User: What chemical problem does a binder face at this site on the replicative DNA helicase of Aequoribacter fuscus?

The target sequence is: MFDEKLLAQIKRDTDMWQSPWHGLKHWSRVMVNGLSLAPETGADVDIIPYFALLHDCCRHDEYEDPLHGPRAASYAKKHRHLIQLDDYQFYLLIRACAGHTHALPGCRASFNDTIATCWDADRLDIGRVGLIVDERYLFTRAAKNRVFDLI

The starting minibinder, 82 residues long, is: SEEQRAEIFKEVLSAIREYQRKIRSTDDPDERRQLRRELLDRLESFIKRLDGPDSPELIREIEQAKEAGNIRRAVKLLMQRL

Structure prediction before any mutation:
Amino acid sequence: MFDEKLLAQIKRDTDMWQSPWHGLKHWSRVMVNGLSLAPETGADVDIIPYFALLHDCCRHDEYEDPLHGPRAASYAKKHRHLIQLDDYQFYLLIRACAGHTHALPGCRASFNDTIATCWDADRLDIGRVGLIVDERYLFTRAAKNRVFDLI
Amino acid sequence: SEEQRAEIFKEVLSAIREYQRKIRSTDDPDERRQLRRELLDRLESFIKRLDGPDSPELIREIEQAKEAGNIRRAVKLLMQRL
């Protein structure tokens, strides 16, 4: 269940929600992945739906768009009034959005449970573009265990 | 209804948040197992409220998830119905 006002704003600003690869179906699976991991990781369940909705919403290209994370962070800041998070939660959301494409395990931001869970939630959905999840690029033990259990 | 689905979704987030808080406050393995069972019971109750009872397959799947202690599977089953 995405925030209706924020989703409506995104639909006014872009057609990305219609994308079969980076649109609303992907966002929904990312939310499910993140909420499924949260009991084990301790991630903030109020942040996860906002990350899922926002992280790819500003993509310009389905294949390579190295700046779409920072654009999603800027978009969230522009629409801060539609995001019902306190300032610390919002800071985490911004960090998760900005870094989600390029972050590697071991980076400082990945030590935060919420940020790491958001990134794993996204990366667990890589199969939508025909790729296989590589556990070396996952951040949480919970997500790595989920990959091994899928076989 | 969509209002019912939105209410159940908020209750799911609240249940997970409460579980996270309680797990953080204890190192006792028995208490942790009980807390996991309590969350799984609540997730099952949400599934039953959402569609009622009407898929025997879904009922079997949630009971299997509960017996395995598989919160991830239980959350997935619930979200697929939302």

Reply: It has to cover a greasy patch while accommodating the polar groups around it. The target's Met31, Val32, Leu35, Pro39 and Val45 offer nonpolar surface, bordered by exposed backbone and the charges of Glu4, Asp46, Arg146 and Asp149. The starting binder meets this with its first and fourth helices. All structures and binding outcomes here are predictions, with no measurements behind them.

User: Each variant is compared with its parent, the best design so far. Is the binder mutation A6Y tolerated without loss of affinity?

Reply: No, predicted affinity falls sharply. Ala6, in the binder's first helix, only grazes the target's Met1, and with tyrosine there the complex cannot be placed reliably. The rigid ring may not fit, but that is an inference.

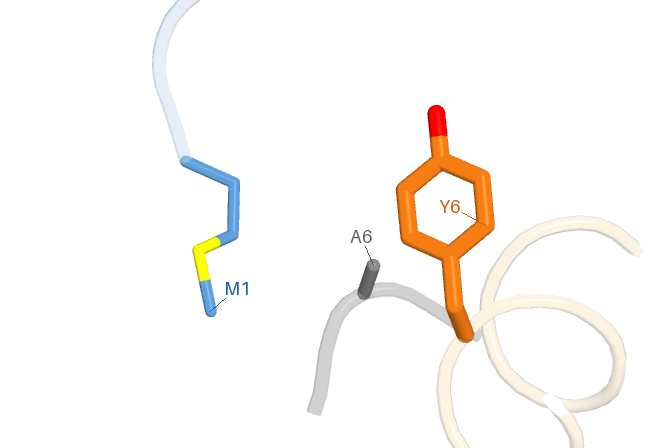
A6Y is laid onto the parent's pose near target Met1, with the old side chain gray, the new one orange and the target's residues blue. Each close-up shows one of several predicted models, with close polar atoms joined by dashes; the text follows the consensus of the predictions, so the two can differ.

User: How would you tag the R5V variant: better, worse or tie?

Reply: Worse, by a large predicted margin. The binder's Arg5 lies against the target's Met1, while the variant has no dependable binding position. Valine is shorter and less suited to a helix, and either could matter.

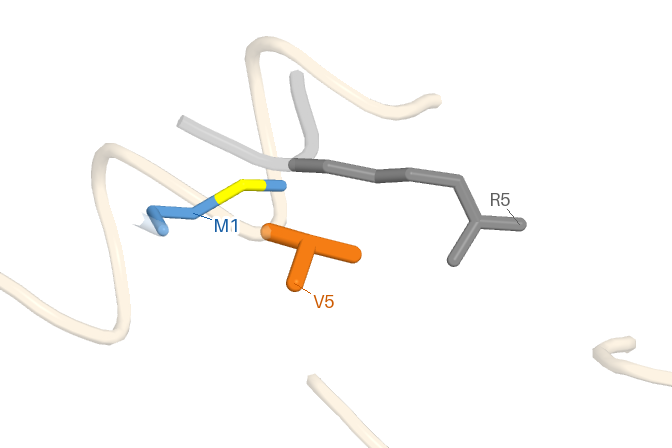
R5V is overlaid on the parent's pose beside target Met1.

User: Good or bad for binding: I71V?

Reply: Good, as predicted here, and this variant becomes the parent. Both isoleucine and valine reach from the binder's fourth helix to the target's Pro39. The smaller side chain may sit more comfortably against that ring, though the unchanged contact does not explain the gain.

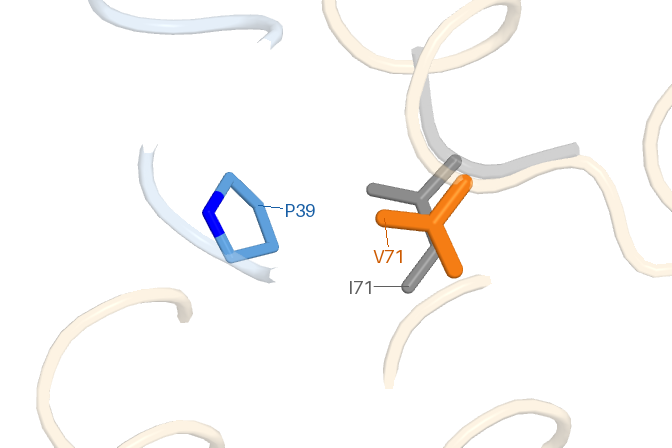
I71V is shown with target Pro39.

User: Is A6G tolerated?

Reply: Yes, with predicted affinity about unchanged, so the parent stays. Glycine skims the target's Met1 just as alanine does, suggesting that the methyl group adds little.

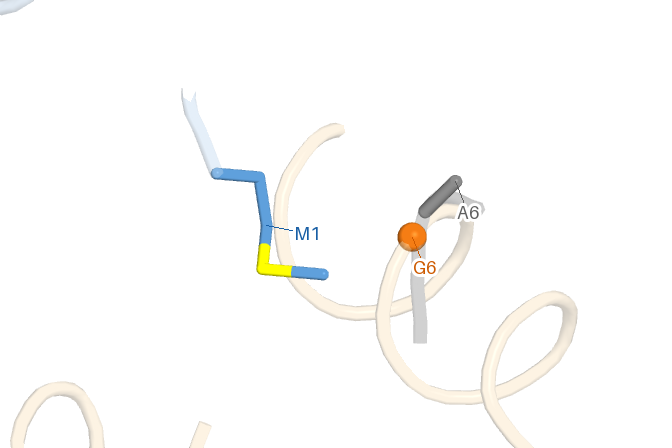
A6G is shown with target Met1.

User: Better, worse or tie for R72Q together with K76N?

Reply: A predicted tie, and neither is kept. In the fourth helix, the binder's Arg72 forms salt bridges to the target's Glu40 and Asp149. Gln72 trades these for a hydrogen bond to Glu40, still lying against target Ser36 and Arg146.

Binder Lys76 touches target Val32 and sits near the positive Arg146, whereas Asn76 makes a backbone hydrogen bond to Ser36. Binder Leu39 also gains contact with target Pro39. Lost attraction and relieved repulsion may cancel, or both may be minor.

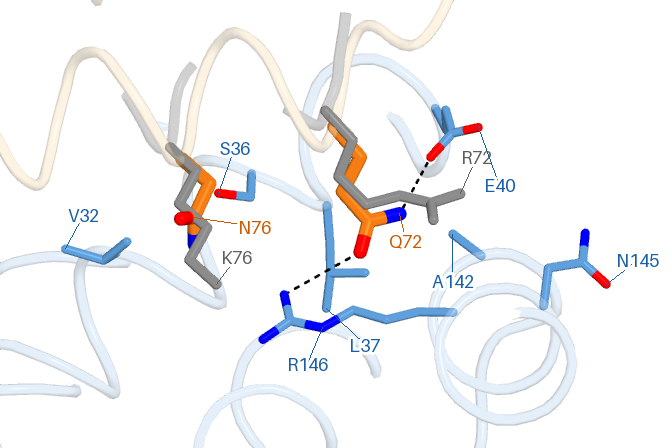
R72Q and K76N are shown with target Val32, Ser36, Glu40 and Arg146.

User: Is A6R combined with R72G good or bad for binding?

Reply: Good in the prediction, and both enter the parent. The binder's Arg6 reaches beyond alanine to lie along the target's Met1 and Glu4, forming a salt bridge with Glu4 and a hydrogen bond to the backbone of Phe2. Binder Gly72 gives up the bridges to target Glu40 and Asp149 and only brushes Ser36 and Arg146. Binder Lys76 is also no longer close to Arg146. This variant alone cannot say which mutation helps.

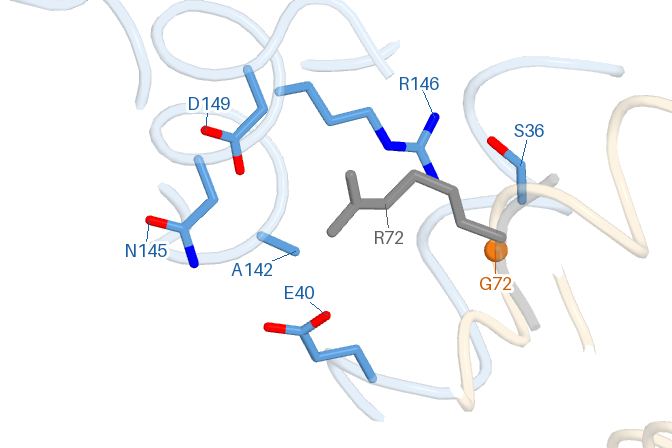
R72G is shown with target Ser36, Glu40, Arg146 and Asp149.

User: Can the binder take Q4L, P53G, K76R and Q80H together without losing affinity?

Reply: Yes, and predicted affinity even improves, so all four carry forward. The binder's Arg76 keeps lysine's contact with target Val32 and adds Ser36 and Arg146, despite the latter's like charge. Binder His80 just reaches Val32, where glutamine has no lasting contact, and binder Leu39 settles against target Pro39. Positions 4, in the first helix, and 53, in a loop, have no stable target contact before or after. No single mutation can be credited.

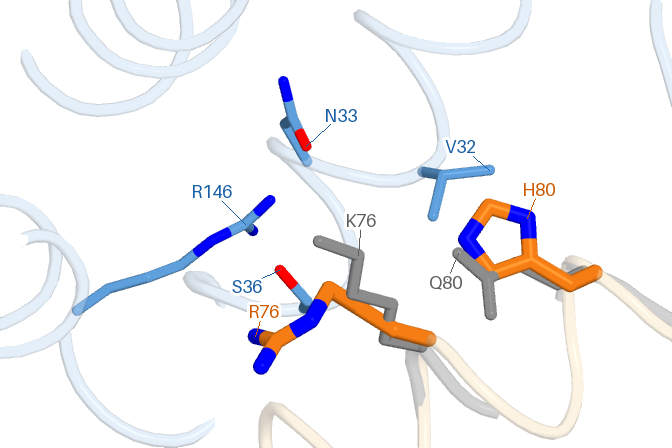
K76R and Q80H are shown with target Val32, Asn33, Ser36 and Arg146.

User: Which tag fits R17Y: better, worse or tie?

Reply: Worse, by prediction. Arg17, in the binder's first helix, rests on the target's Val45 and forms a salt bridge with Asp46. Tyrosine loses the bridge and hardly meets Val45. Arginine probably suits this target loop because it offers both a nonpolar stem and a positive tip.

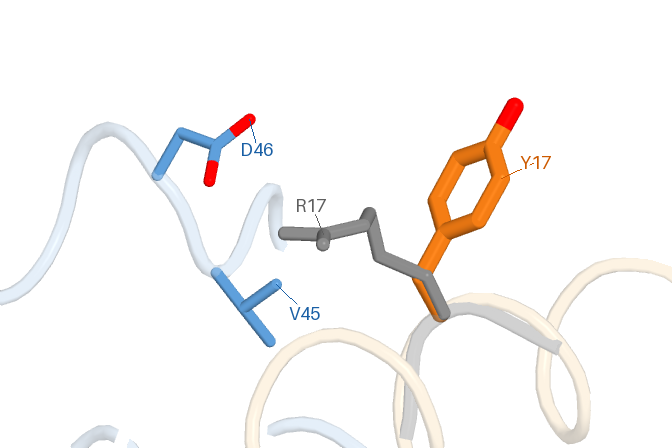
R17Y is shown with target Val45 and Asp46.

User: Is R6S good or bad for binding?

Reply: Neither, according to the prediction, and Arg6 stays. Serine loses the salt bridge to the target's Glu4 and makes only faint contact with Met1. The bridge therefore looks dispensable, which hints that the earlier gain from A6R with R72G owes more to Gly72.

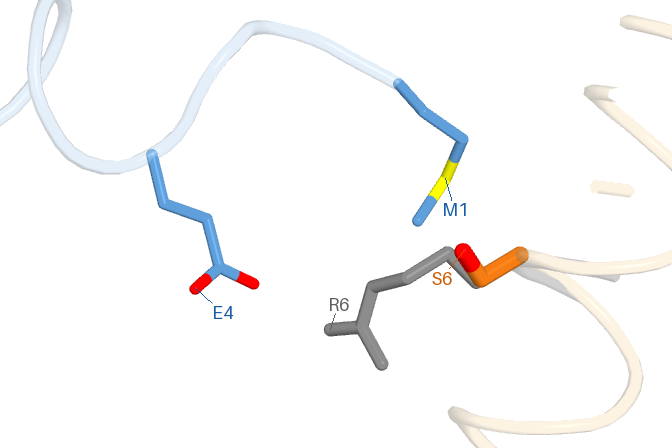
R6S is shown with target Met1 and Glu4.

User: Are I16M, R17Q, Q20M and R76K tolerated as a set?

Reply: No, computed affinity is lost. Binder Met16 touches target Leu35 and Val45, where isoleucine touches Pro39 and Val45. Binder Gln17 reduces the salt bridge with target Asp46 to a hydrogen bond. Binder Met20 exchanges hydrogen bonds to the target backbone for nonpolar contact around Ala38, Pro39, Gly42 and Val45.

Binder Lys76 stops resting on target Arg146 but remains near its charge. Binder Phe9 and Leu39 also lose target Met31 and Pro39, respectively. Weaker polar pairing is a plausible cause, but the mutations cannot be separated here.

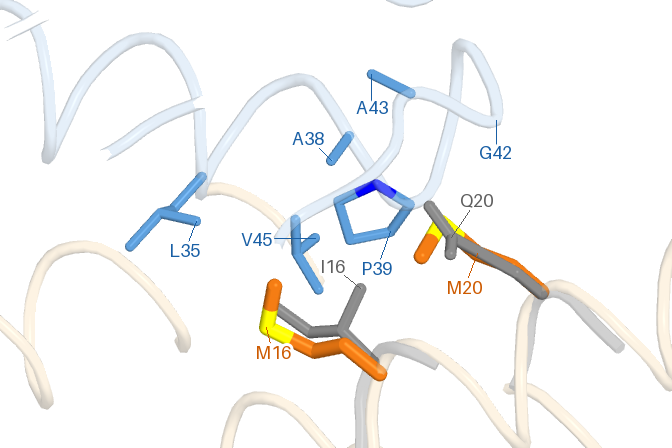
Q20M and I16M are shown with target Leu35, Ala38, Pro39, Gly42, Ala43 and Val45.

User: Does R76Q come out better, worse or tied?

Reply: Tied in predicted binding, so the parent stands. Glutamine keeps contact with target Val32 but leaves Ser36 and Arg146, and binder Leu39 parts from target Pro39. Removing the repulsion with Arg146 may offset the lost contact.

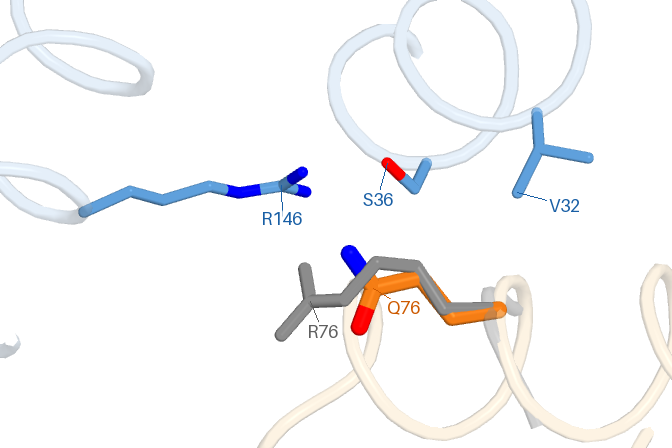
R76Q is shown with target Val32, Ser36 and Arg146.

User: Good or bad for binding: Q20M on its own?

Reply: Bad, the prediction says. Gln20, in the binder's first helix, hydrogen bonds to the backbone of the target's Ala38 and Ala43. Methionine lies against Pro39, Gly42 and Ala43 but cannot replace those bonds, probably leaving backbone groups covered without a partner. Binder Arg17 and Leu39 also slip away from target Val45 and Pro39, respectively.

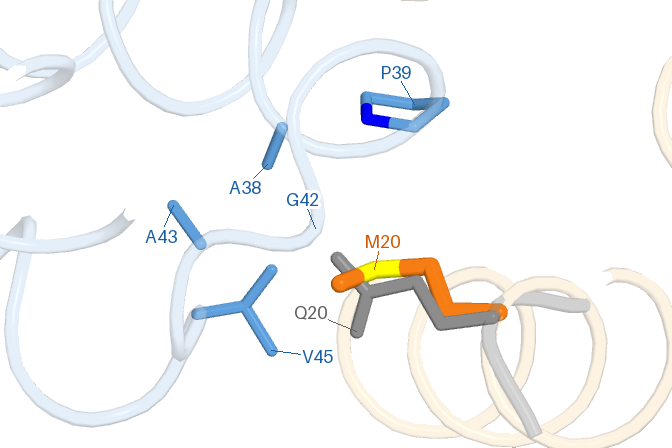
Q20M is shown with target Ala38, Pro39, Gly42, Ala43 and Val45.

User: Does affinity survive R6D?

Reply: Yes, it is predicted to stay about level, and the parent is retained. Aspartate gives up the bridge to the target's Glu4 and merely grazes Met1. Since even charge reversal is tolerated, charge at this position seems to matter little.

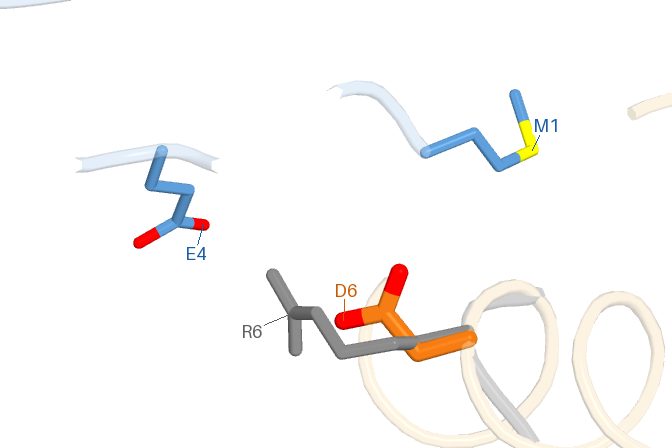
R6D is shown with target Met1 and Glu4.

User: Tag F9V as better, worse or tie.

Reply: Worse, as modelled. The binder's Phe9 extends from the first helix across the target's Met1, Met31 and Leu35. Valine retains only a glancing contact with Met1, and binder Leu39 loses target Pro39. Being nonpolar is apparently not enough here without the reach to cover the patch.

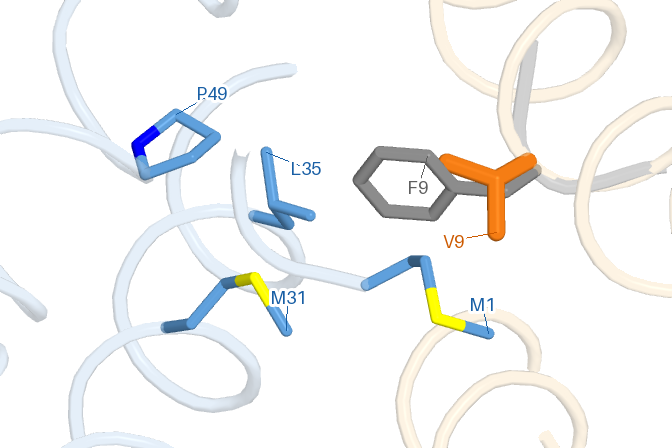
F9V is shown with target Met1, Met31, Leu35 and Pro49.

User: And is L13Y good or bad?

Reply: Bad for predicted binding. The binder's Leu13, a helical turn from Phe9, sits against the target's Leu35 and Val45. Tyrosine keeps both and adds Pro49, but Phe9 loses target Met31 and Leu35, and binder Leu39 loses target Pro39. The larger ring seems to gain its contact at its neighbor's expense.

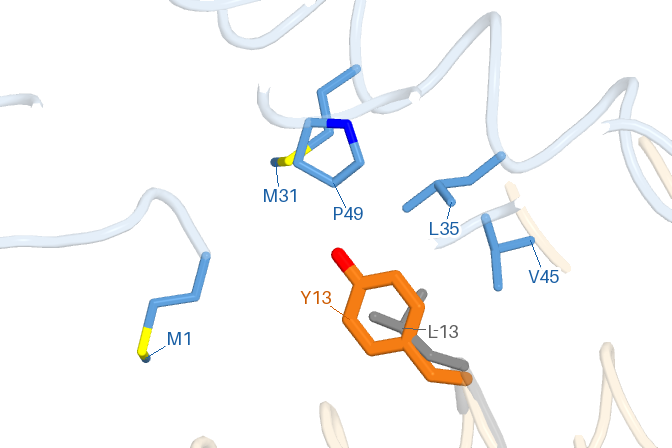
L13Y is shown with target Met1, Met31, Leu35, Val45 and Pro49.

User: Is R76E tolerated without loss of affinity?

Reply: Yes, with computed affinity essentially unchanged, so Arg76 remains. A negative charge could in principle attract the target's Arg146, but no salt bridge appears. Glutamate touches only target Val32, giving up Ser36 and Arg146, and binder Leu39 comes off target Pro39. This position shows no clear charge preference.

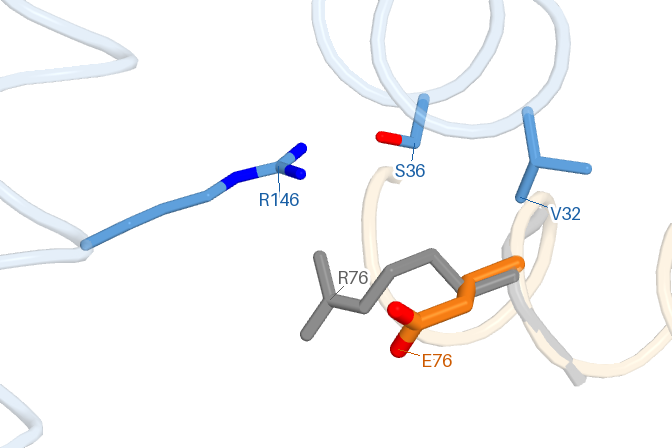
R76E is shown with target Val32, Ser36 and Arg146.

User: Better, worse or tie for V75N?

Reply: Worse, and the predicted loss is large. Val75, in the binder's fourth helix, presses against the target's Leu35 and Ser36. Asparagine still touches Ser36 but replaces the nonpolar contact with Leu35 by a hydrogen bond to its backbone. That bond probably cannot repay the cost of stripping water from an amide and losing the hydrophobic fit.

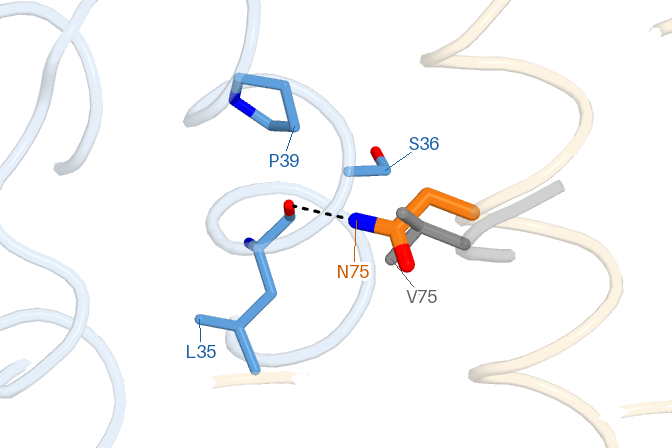
V75N is shown with target Leu35, Ser36 and Pro39.

User: Is L13I good or bad for binding?

Reply: Neither good nor bad in the prediction, and Leu13 stays. Isoleucine covers the same target residues, Leu35 and Val45, consistent with a preference for an aliphatic side chain of this size. Binder Arg17 and Leu39 lose touch with target Val45 and Pro39, respectively, at no evident cost.

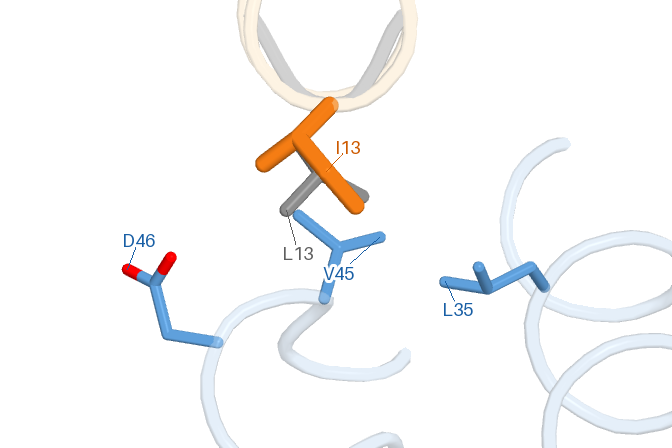
L13I is shown with target Leu35, Val45 and Asp46.

User: Does the binder tolerate N70K?

Reply: Yes, expected affinity is about the same, and the parent is unchanged. Asn70, in a binder loop, lightly touches the target's Asp149. Lysine makes no lasting target contact, so placing an opposite charge nearby does not guarantee a salt bridge.

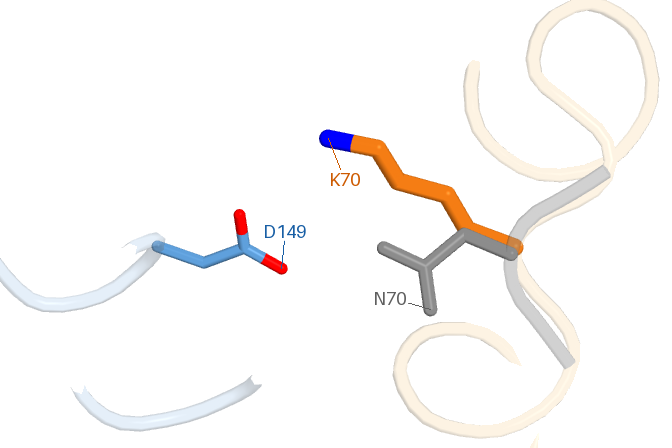
N70K is shown with target Asp149.

User: Which design is best overall?

Reply: It is the one carrying Q4L, A6R, P53G, I71V, R72G, K76R and Q80H. It is predicted to bind far better than the starting design, with a confidently modelled interface.

Its sequence is: SEELRREIFKEVLSAIREYQRKIRSTDDPDERRQLRRELLDRLESFIKRLDGGDSPELIREIEQAKEAGNVGRAVRLLMHRL

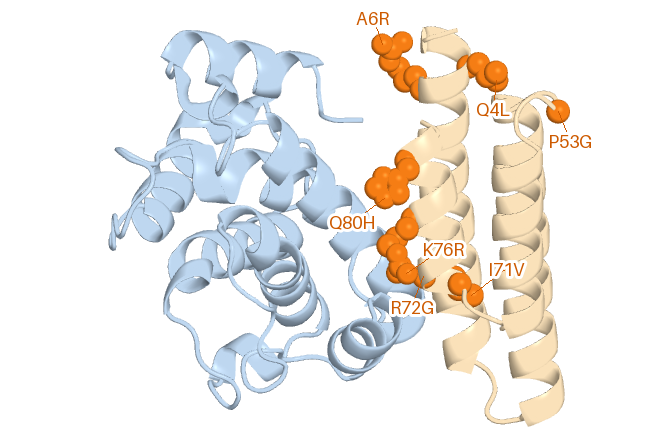
The whole final complex is shown with the target pale blue, the binder pale orange and the side chains that differ from the start as orange spheres.

User: What does this target want from a binder?

Reply: The predictions favor a well-fitted nonpolar center over the target's Met31, Leu35 and Val45. On the binder, that means a large hydrophobic side chain like phenylalanine at 9, leucine or isoleucine at 13, and a nonpolar one like valine at 75. Valine is preferred to isoleucine at 71, against target Pro39. Binder Ile16, Tyr19 and Met79 extend this surface, though none is varied alone.

Beside that center, they favor binder Gln20 bonding to the target backbone and binder Arg17 pairing with target Asp46. Charge at binder positions 6 and 76 is flexible, and the best design does without the salt bridges of Arg72.

The predictions argue against shrinking position 9, placing tyrosine at 6, 13 or 17, replacing the amide at 20 with methionine, or making 75 polar. Valine at 5 is also strongly disfavored, at least in the starting design.